# Shaping a nanobody against UPF0251 protein DRH17_11965

The target is the bacterial UPF0251 protein DRH17_11965, or possibly one domain of it. The site is a largely helical surface where a hydrophobic patch is bordered by charged and polar side chains.

Target sequence: MVRPQKSRLVKIDPQINYFKPRGVPMIDLEQVQLTVDELEALRLADFLGMSHEEAGKQMGVSRATFGRIIEQARKTVADALIHGKAISVDGGNYKRVDPTANRPFLCDHCQCRWEEPPGTGRPQKCPSCSHQEFHRVGEKG

Starting nanobody (VHH): QVQLQESGGGLVQAGGSLRLSCAASGSIDSDTVWTWYRQAPGKQREWVATMYGDGETLYASSVEGRFTLSRDNAKNTVYLQMNSLKPEDTAVYYCNLHTISGRYWGQGTQVTVSS

Predicted complex (target, then binder):
Amino acid sequence: MVRPQKSRLVKIDPQINYFKPRGVPMIDLEQVQLTVDELEALRLADFLGMSHEEAGKQMGVSRATFGRIIEQARKTVADALIHGKAISVDGGNYKRVDPTANRPFLCDHCQCRWEEPPGTGRPQKCPSCSHQEFHRVGEKG
Amino acid sequence: QVQLQESGGGLVQAGGSLRLSCAASGSIDSDTVWTWYRQAPGKQREWVATMYGDGETLYASSVEGRFTLSRDNAKNTVYLQMNSLKPEDTAVYYCNLHTISGRYWGQGTQVTVSS
């Protein structure tokens, strides 16, 4: 009987999920899988510079579990970079934090903040000043 | 090139407040990531808080609820409001800015919290 595994909490929303080397013929192109929780681990530890203890807290896992995730993530990326393999970002045992939350926006012109329900598309204009320069809060910059 | 200048550090009693500022020279766009780190004597540098270009913020568990990031885009400046300060918050605080063109560091500002 397989024991249930705890899902890792993930805030990253990977909009680009496939990376391939230039100059490798498609017939020769090997692929590695980088799971979504492994991508999150790279963001926390290597992009943001968190300790493994703090990154574990952010992901809802122990320091030791985070250490295993980041070790595997680093090996996977290194394999791809060294050997010219594609990286496919998918899979993993994770929960996305706030997947059903309203989408908050910030106007670049007047600094008004507002929210839109999930699934309603990009707003046409800021509700306060009607300016069209605004962005979603919570996306990586 | 972007240069960062931190200010606002100093000596404060436990329970007090300080506001750190980090001002960037030059023009920067909304694709920035602002991060505060701190380093106490004899310890490794520690992540404190991050603000993304869209305004999303993340805080270390040790400062959540006490520290608040904000930004003034007209001044290319990010602020770290530090309330309910504790002696363990004593450190040199460093500002880091990641942009499309690179990553930039300030020289740090000392924060000392006396008991």

Every structure and binding effect described here is computed, and none is measured. Residues are numbered sequentially along each chain, without an antibody numbering scheme.

At the start, binder V33 and H98 rest against target F47, while binder Y37 and T50 cover target L48. Binder W47 lies on target M50 and E54, and binder L58 meets target K11. Hydrogen bonds join binder Y37 to the backbone of target L48, binder Y52 to target R43, the backbone of binder Y59 to target Q58, and binder S61 to target E54 and K57.

Each trial makes swaps in the template, meaning the best design so far. From here on, residues belong to the binder unless marked as the target's.

1. If T32->V in CDR1 and G53->S, D54->N and E56->F in CDR2 were made, would binding suffer? Prediction: Yes, binding would suffer. None of the original residues touches the target steadily, and the variant cannot be placed reliably, so the contacts do not explain the loss. The starting design remains the template.

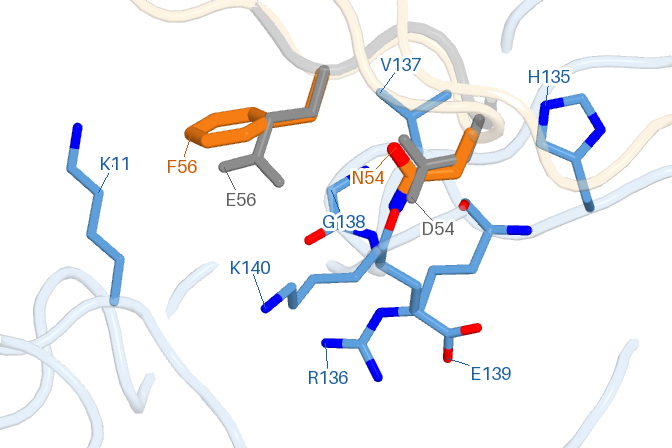
D54->N and E56->F overlaid on the template's pose near target K11 and R136, with old side chains gray, new ones orange and target residues blue. The close-ups each come from a single predicted structure, whose polar contacts are dashed; the text goes by what most predictions agree on, which may be fewer bonds.

2. With Y52->W and D54->N in CDR2, is binding tightened or loosened? Prediction: Tightened, by the look of it. Y52 hydrogen-bonds to target R43, whereas W52 lies against target R43 and L48 in a shifted pose. Position 54 has no lasting contact before or after. The broader ring plausibly helps by covering more nonpolar surface, though neither swap is tested alone. Both enter the template.

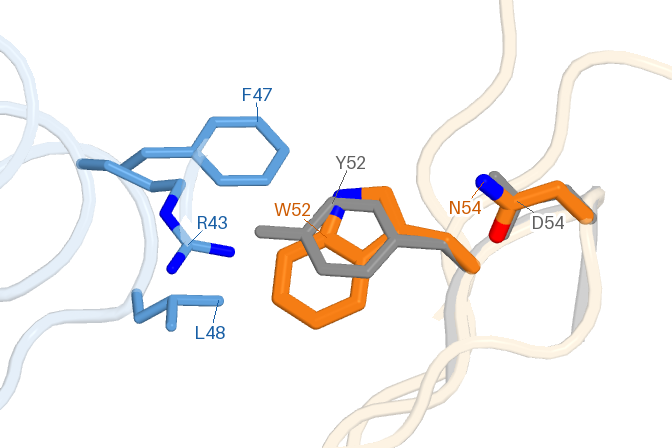
Y52->W and D54->N, with target R43, F47 and L48.

3. Should I expect V33->Y in CDR1 to leave binding intact, or change it? Prediction: Change it, much for the worse. V33 sits against target F47, and with tyrosine there the binder finds no dependable placement. Perhaps the larger side chain lacks room in this template, where bulky W52 occupies the neighboring target surface. V33 stays.

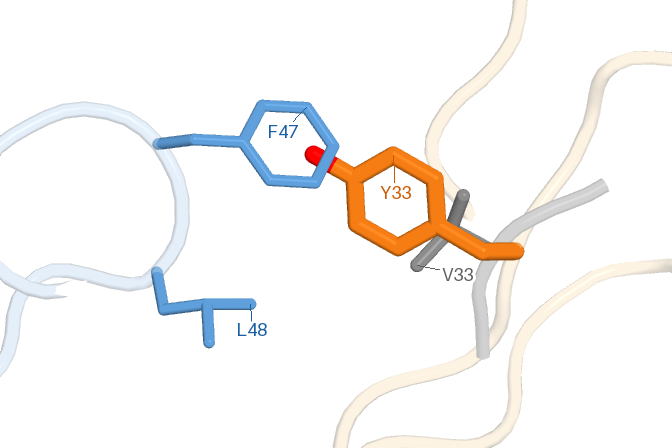
V33->Y beside target F47 and L48.

4. How does E56->D in CDR2 look for binding? Prediction: Very poor; binding deteriorates sharply. In the current template E56 leans on target P99, while the variant's pose is uncertain. Aspartate keeps the charge but is one carbon shorter, which suggests that reach matters here. The swap is dropped.

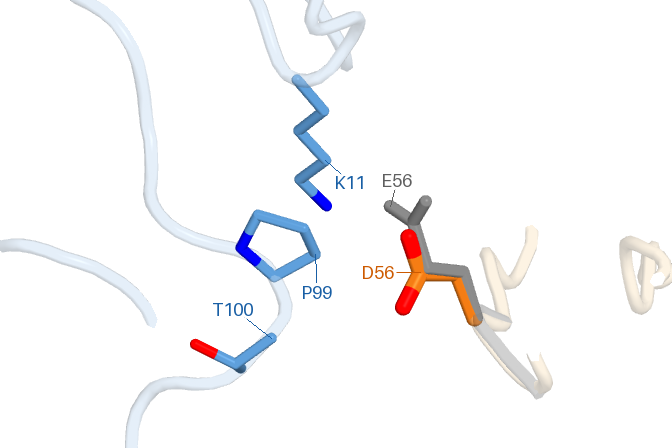
E56->D near target K11, P99 and T100.

5. If D31->N, E56->D, L58->I and I100->R were made across the three CDRs, would binding suffer? Prediction: Yes, severely. D31 and I100 have no regular partner, but E56 meets target P99 and L58 meets target K11. No trustworthy pose emerges. E56->D is harmful alone and may be enough to account for this, leaving the other swaps unjudged. None is kept.

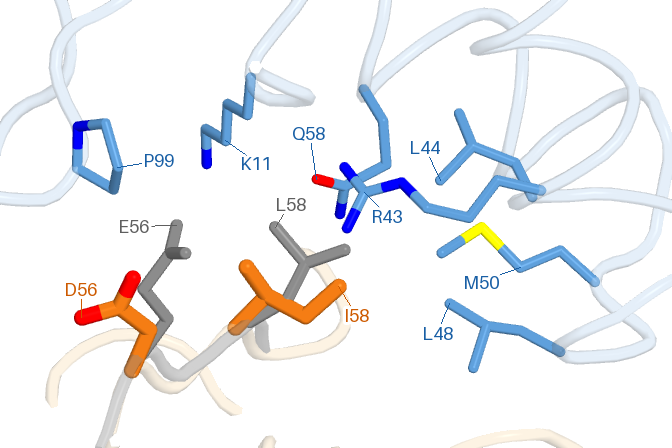
L58->I and E56->D, with target K11, L48 and P99 among the surrounding residues.

6. With V33->L, T50->V, W52->Q and H98->F, is binding tightened or loosened? Prediction: Greatly loosened, it appears. All four positions face the hydrophobic patch: V33 and CDR3's H98 on target F47, T50 and W52 on target L48. The variant has no clear placement. Reshaping so much of this surface may spoil the fit even though most replacements are nonpolar. The template stands.

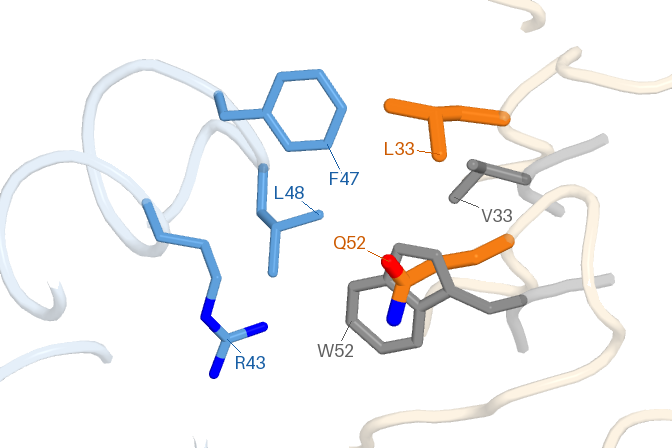
W52->Q and V33->L beside target R43, F47 and L48.

7. Should I expect V33->E, T50->I, Y59->W and H98->Q to leave binding intact, or change it? Prediction: Change it, far for the worse. The old residues cover target F47 and L48 and make a backbone hydrogen bond to target Q58; the new contacts cannot be assigned. A carboxylate beside target F47 could be costly, since burying a charge strips away its water, but the swaps are not separated. All are discarded.

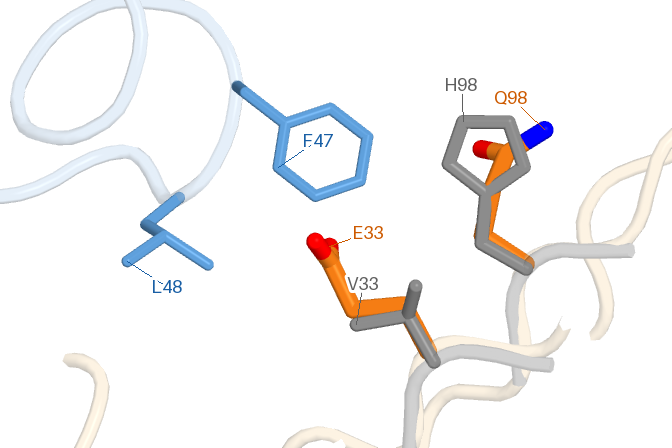
V33->E and H98->Q near target F47 and L48.

8. How do T32->N, V33->D, W52->Y and I100->R look for binding? Prediction: Poor; binding falls steeply. T32 and I100 make no sustained contact, so suspicion falls on the other two swaps. One puts a charge where valine meets target F47, and the other removes the tryptophan from target R43 and L48. Without a reliable pose this remains an inference. The template is unchanged.

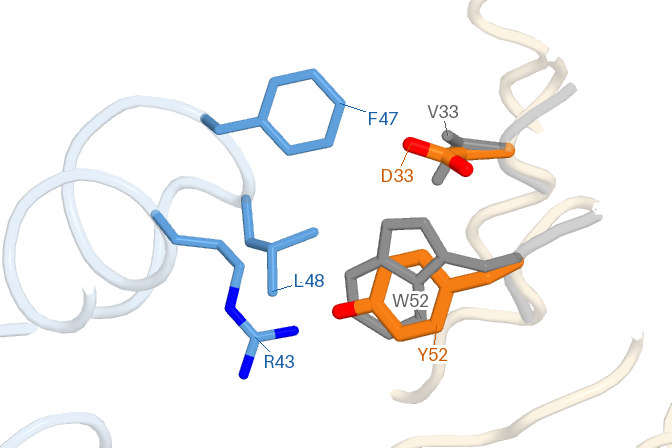
W52->Y and V33->D, with target R43, F47 and L48.

9. If CDR2 took T50->I, W52->F, L58->I and Y59->R, would binding suffer? Prediction: Yes, heavily. This stretch contacts target K11, R43, L48 and Q58, and the altered binder has no convincing position. Three of the new side chains are hydrophobic, so shape may count as much as greasiness, although the added arginine could also be responsible. Nothing carries forward.

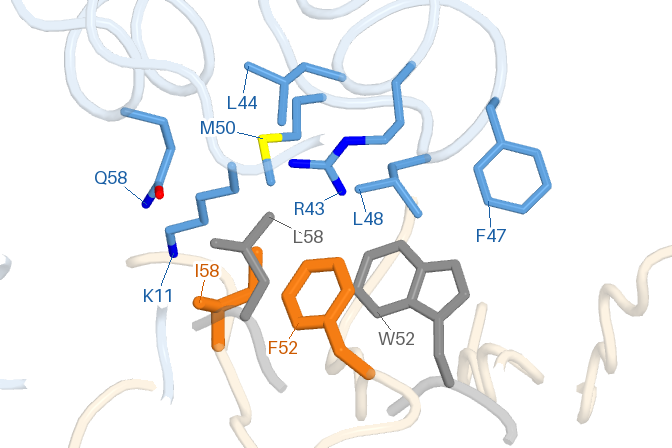
L58->I and W52->F near target K11, R43 and L48.

10. With T35->I, T50->W, W52->D and L58->M, is binding tightened or loosened? Prediction: Loosened, and by a lot. T35 in CDR1 grazes target L48, T50 and W52 press on it, and L58 rests on target K11. Where the variant sits is unresolved. Tryptophan in place of the small T50 might overfill the space beside target L48, but no single swap can be blamed. The set is rejected.

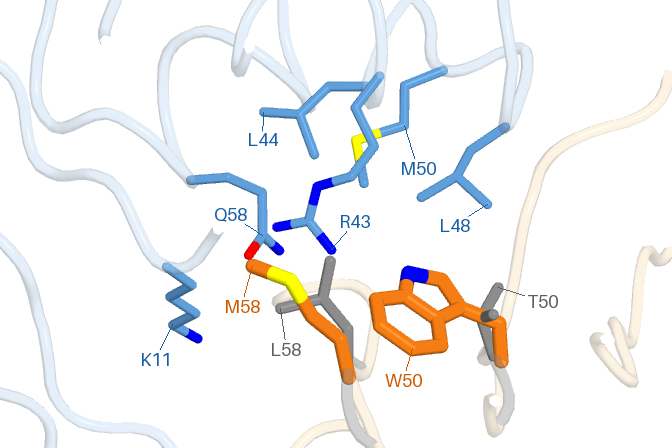
L58->M and T50->W near target L44, L48 and M50.

11. Should I expect T35->Y, W52->L, E56->D and L58->G to preserve binding, or change it? Prediction: Change it, drastically for the worse. These swaps enlarge a residue at the edge of target L48 and shrink those touching target R43, P99 and K11. No secure pose results. Lost packing is a reasonable guess, and E56->D is already unfavorable alone. The template stays.

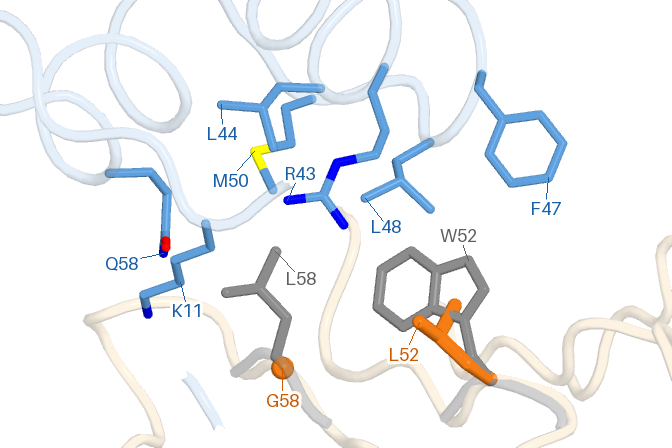
L58->G and W52->L, with target K11, R43 and L48 nearby.

12. How does W52->I alone look for binding? Prediction: Poor; binding deteriorates greatly. Tryptophan spans target R43 and L48, whereas the isoleucine variant cannot be positioned with confidence. Isoleucine offers arginine neither an aromatic face nor a polar partner, so hydrophobicity alone seems insufficient here. W52 is retained.

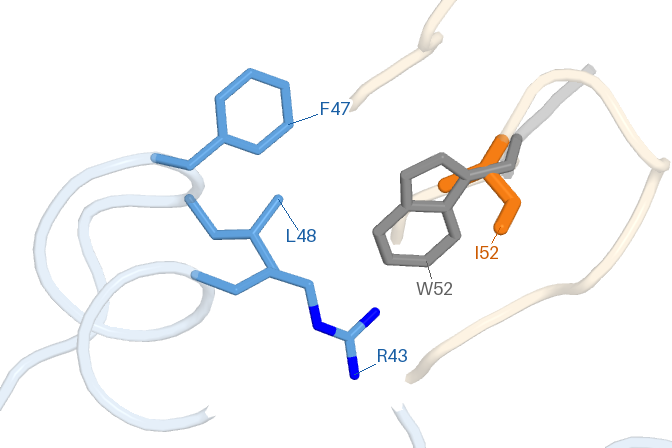
W52->I beside target R43, F47 and L48.

13. If L58->M were made in CDR2, would binding suffer? Prediction: No, binding would actually improve. Leucine lies against target K11; methionine reaches target L48, and W52 gains contact with target F47. A flexible, unbranched chain probably settles against the hydrophobic patch more easily. This swap also appears in trial 10, showing that a losing group can hide a useful member. M58 joins the template.

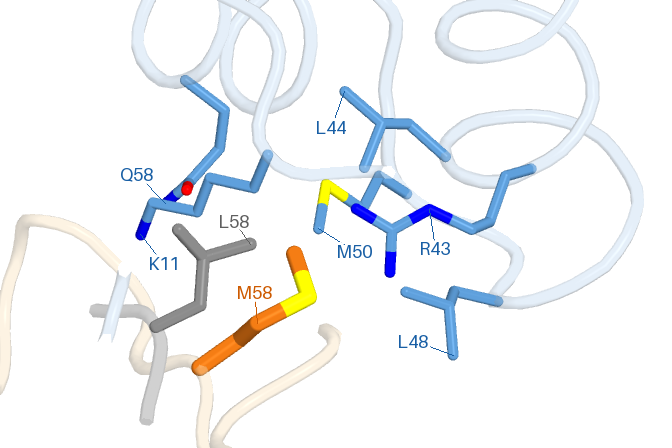
L58->M among target K11, L44, L48 and M50.

14. With V33->Y, W52->E, Y59->N and I100->R, is binding tightened or loosened? Prediction: Tightened, it seems. Y33 covers target F47 and L48, where valine meets only the former. E52 trades tryptophan's packing for a salt bridge to target R43. N59 keeps the backbone hydrogen bond to target Q58, and R100 finds no steady partner. S61 regains its hydrogen bond to target K57, while T50 and M58 ease off target L48. Given trial 3, removing tryptophan may make room for Y33, though that pairing is not isolated. All four swaps are kept.

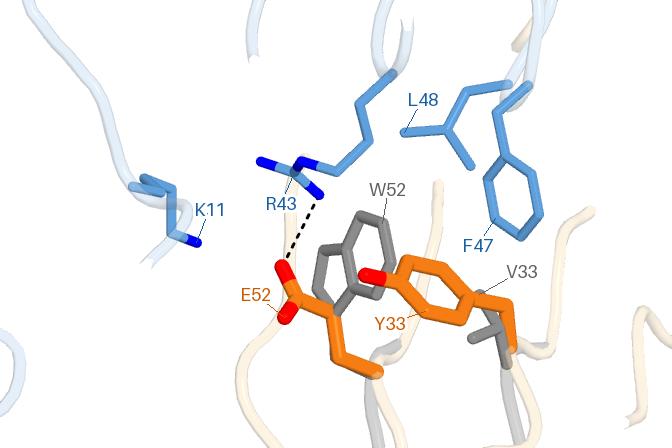
W52->E and V33->Y, with target K11, R43, F47 and L48.

15. Should I expect T50->I, E56->Q, N59->S and R103->L to leave binding intact, or change it? Prediction: Change it, very much for the worse. T50 only brushes target L48, as E56 does target K11 and P99, and CDR3's R103 does target F47. N59 bonds to target Q58 through its backbone. These light contacts do not explain so large a loss, and the variant has no dependable pose. It is set aside.

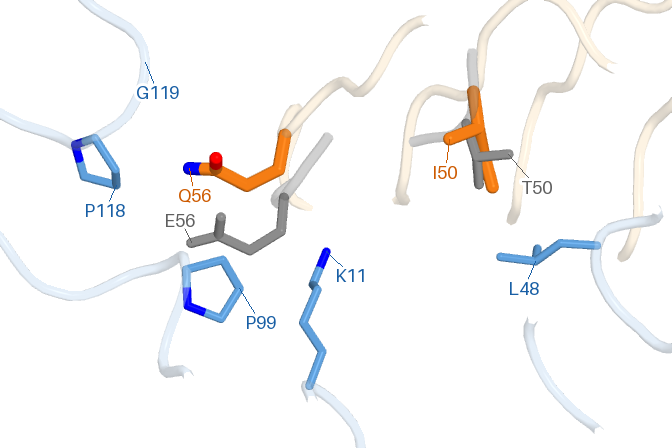
E56->Q and T50->I near target K11, L48 and P99.

16. How do Y33->D, T57->W, N59->Q and H98->M look for binding? Prediction: Very poor; binding drops sharply. Y33 and H98 both lie on target F47, T57 skims target K11, and N59 bonds to target Q58. The new arrangement is uncertain. As in trials 7 and 8, an acid at position 33 may suit the hydrophobic patch badly, though it always comes with other swaps. The template holds.

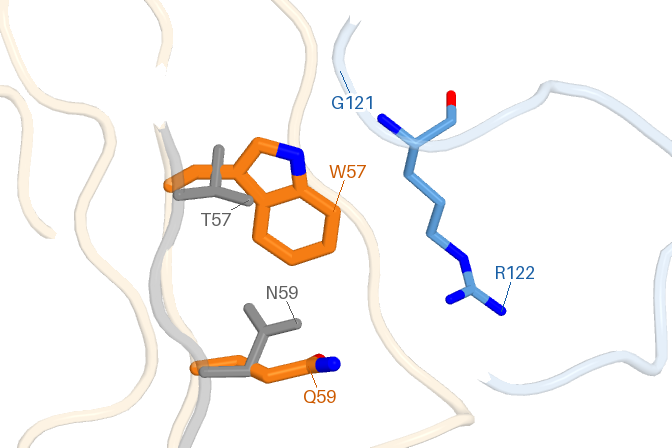
T57->W and N59->Q near target G121 and R122.

17. If G53->S, N54->D, E56->Y and T57->I were made in CDR2, would binding suffer? Prediction: No, it would improve. D54 forms a salt bridge to target K11, where asparagine has no steady contact. Y56 lies across target K11, V97 and P99, a surface that glutamate hardly reaches. S53 and I57 have no lasting partners. Elsewhere, T50 meets target L48 again, E52 reaches target K11, and M58 moves from target K11 to target L44, while N59 loses its bond to target Q58. Surrounding the lysine with acids and a ring plausibly drives the gain. All four swaps enter the template.

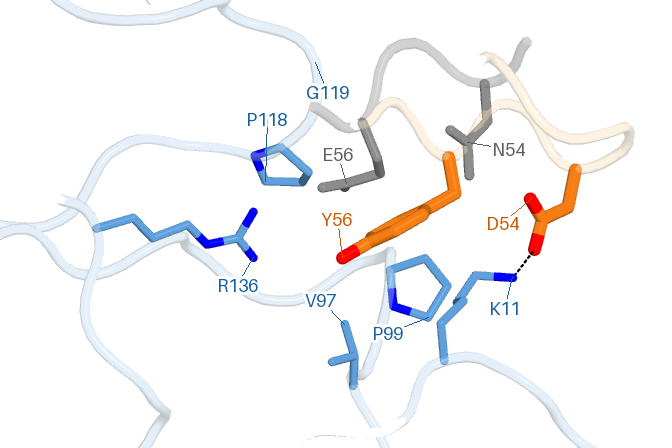
E56->Y and N54->D, with target K11, V97 and P99.

18. With T32->Y in CDR1 and S101->R in CDR3, is binding tightened or loosened? Prediction: Seemingly neither. Neither position engages the target consistently, before or after. T50 loses its packing against target L48, and S61 its packing against target K57, with little apparent effect. The template is kept.

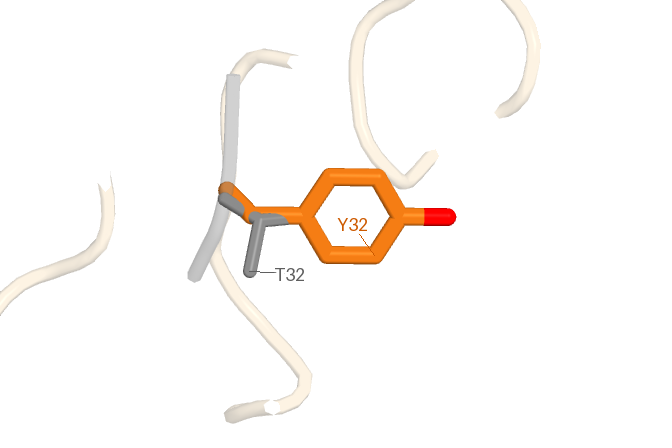
T32->Y, with no target residue close enough to be drawn.

The best design is the one from trial 17, predicted to bind far better than the start and with a confidently modelled interface. Its net swaps are V33->Y, Y52->E, G53->S, E56->Y, T57->I, L58->M, Y59->N and I100->R; position 54 returns to its original aspartate.

Final sequence: QVQLQESGGGLVQAGGSLRLSCAASGSIDSDTYWTWYRQAPGKQREWVATMESDGYIMNASSVEGRFTLSRDNAKNTVYLQMNSLKPEDTAVYYCNLHTRSGRYWGQGTQVTVSS

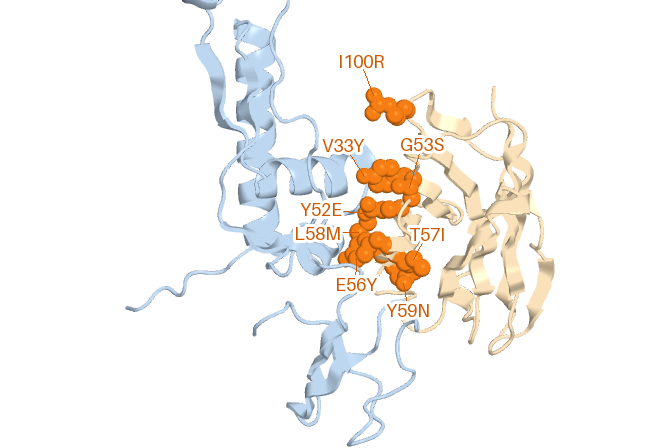
The whole final complex, with the target pale blue, the binder pale orange and side chains that differ from the start as orange spheres.

What does this target want from a binder? The predictions favor a well-fitted cover for its hydrophobic patch: Y33 and H98 on target F47, and Y33, Y37 and a small T50 on target L48. Flexible M58 fills in against target L44, M50 and Q58. The framework contributes too, with W47 on target M50 and E54, S61 hydrogen-bonding to target E54 and K57, and E64 against target R122.

Around the patch, they favor acids facing the target's basic residues. E52 bridges target R43 and K11, and D54 also pairs with target K11. Tyrosines complete this rim, with Y33 hydrogen-bonding to target R43 and Y56 reaching target V97 and P99.

They disfavor a short aspartate at 56, isoleucine at 52, and tyrosine added alone at 33 while W52 is present. Acids at 33 and more hydrophobic replacements for T50 also look risky, though that evidence comes only from grouped swaps. Positions 33 and 52 face the same part of the target and appear best chosen together.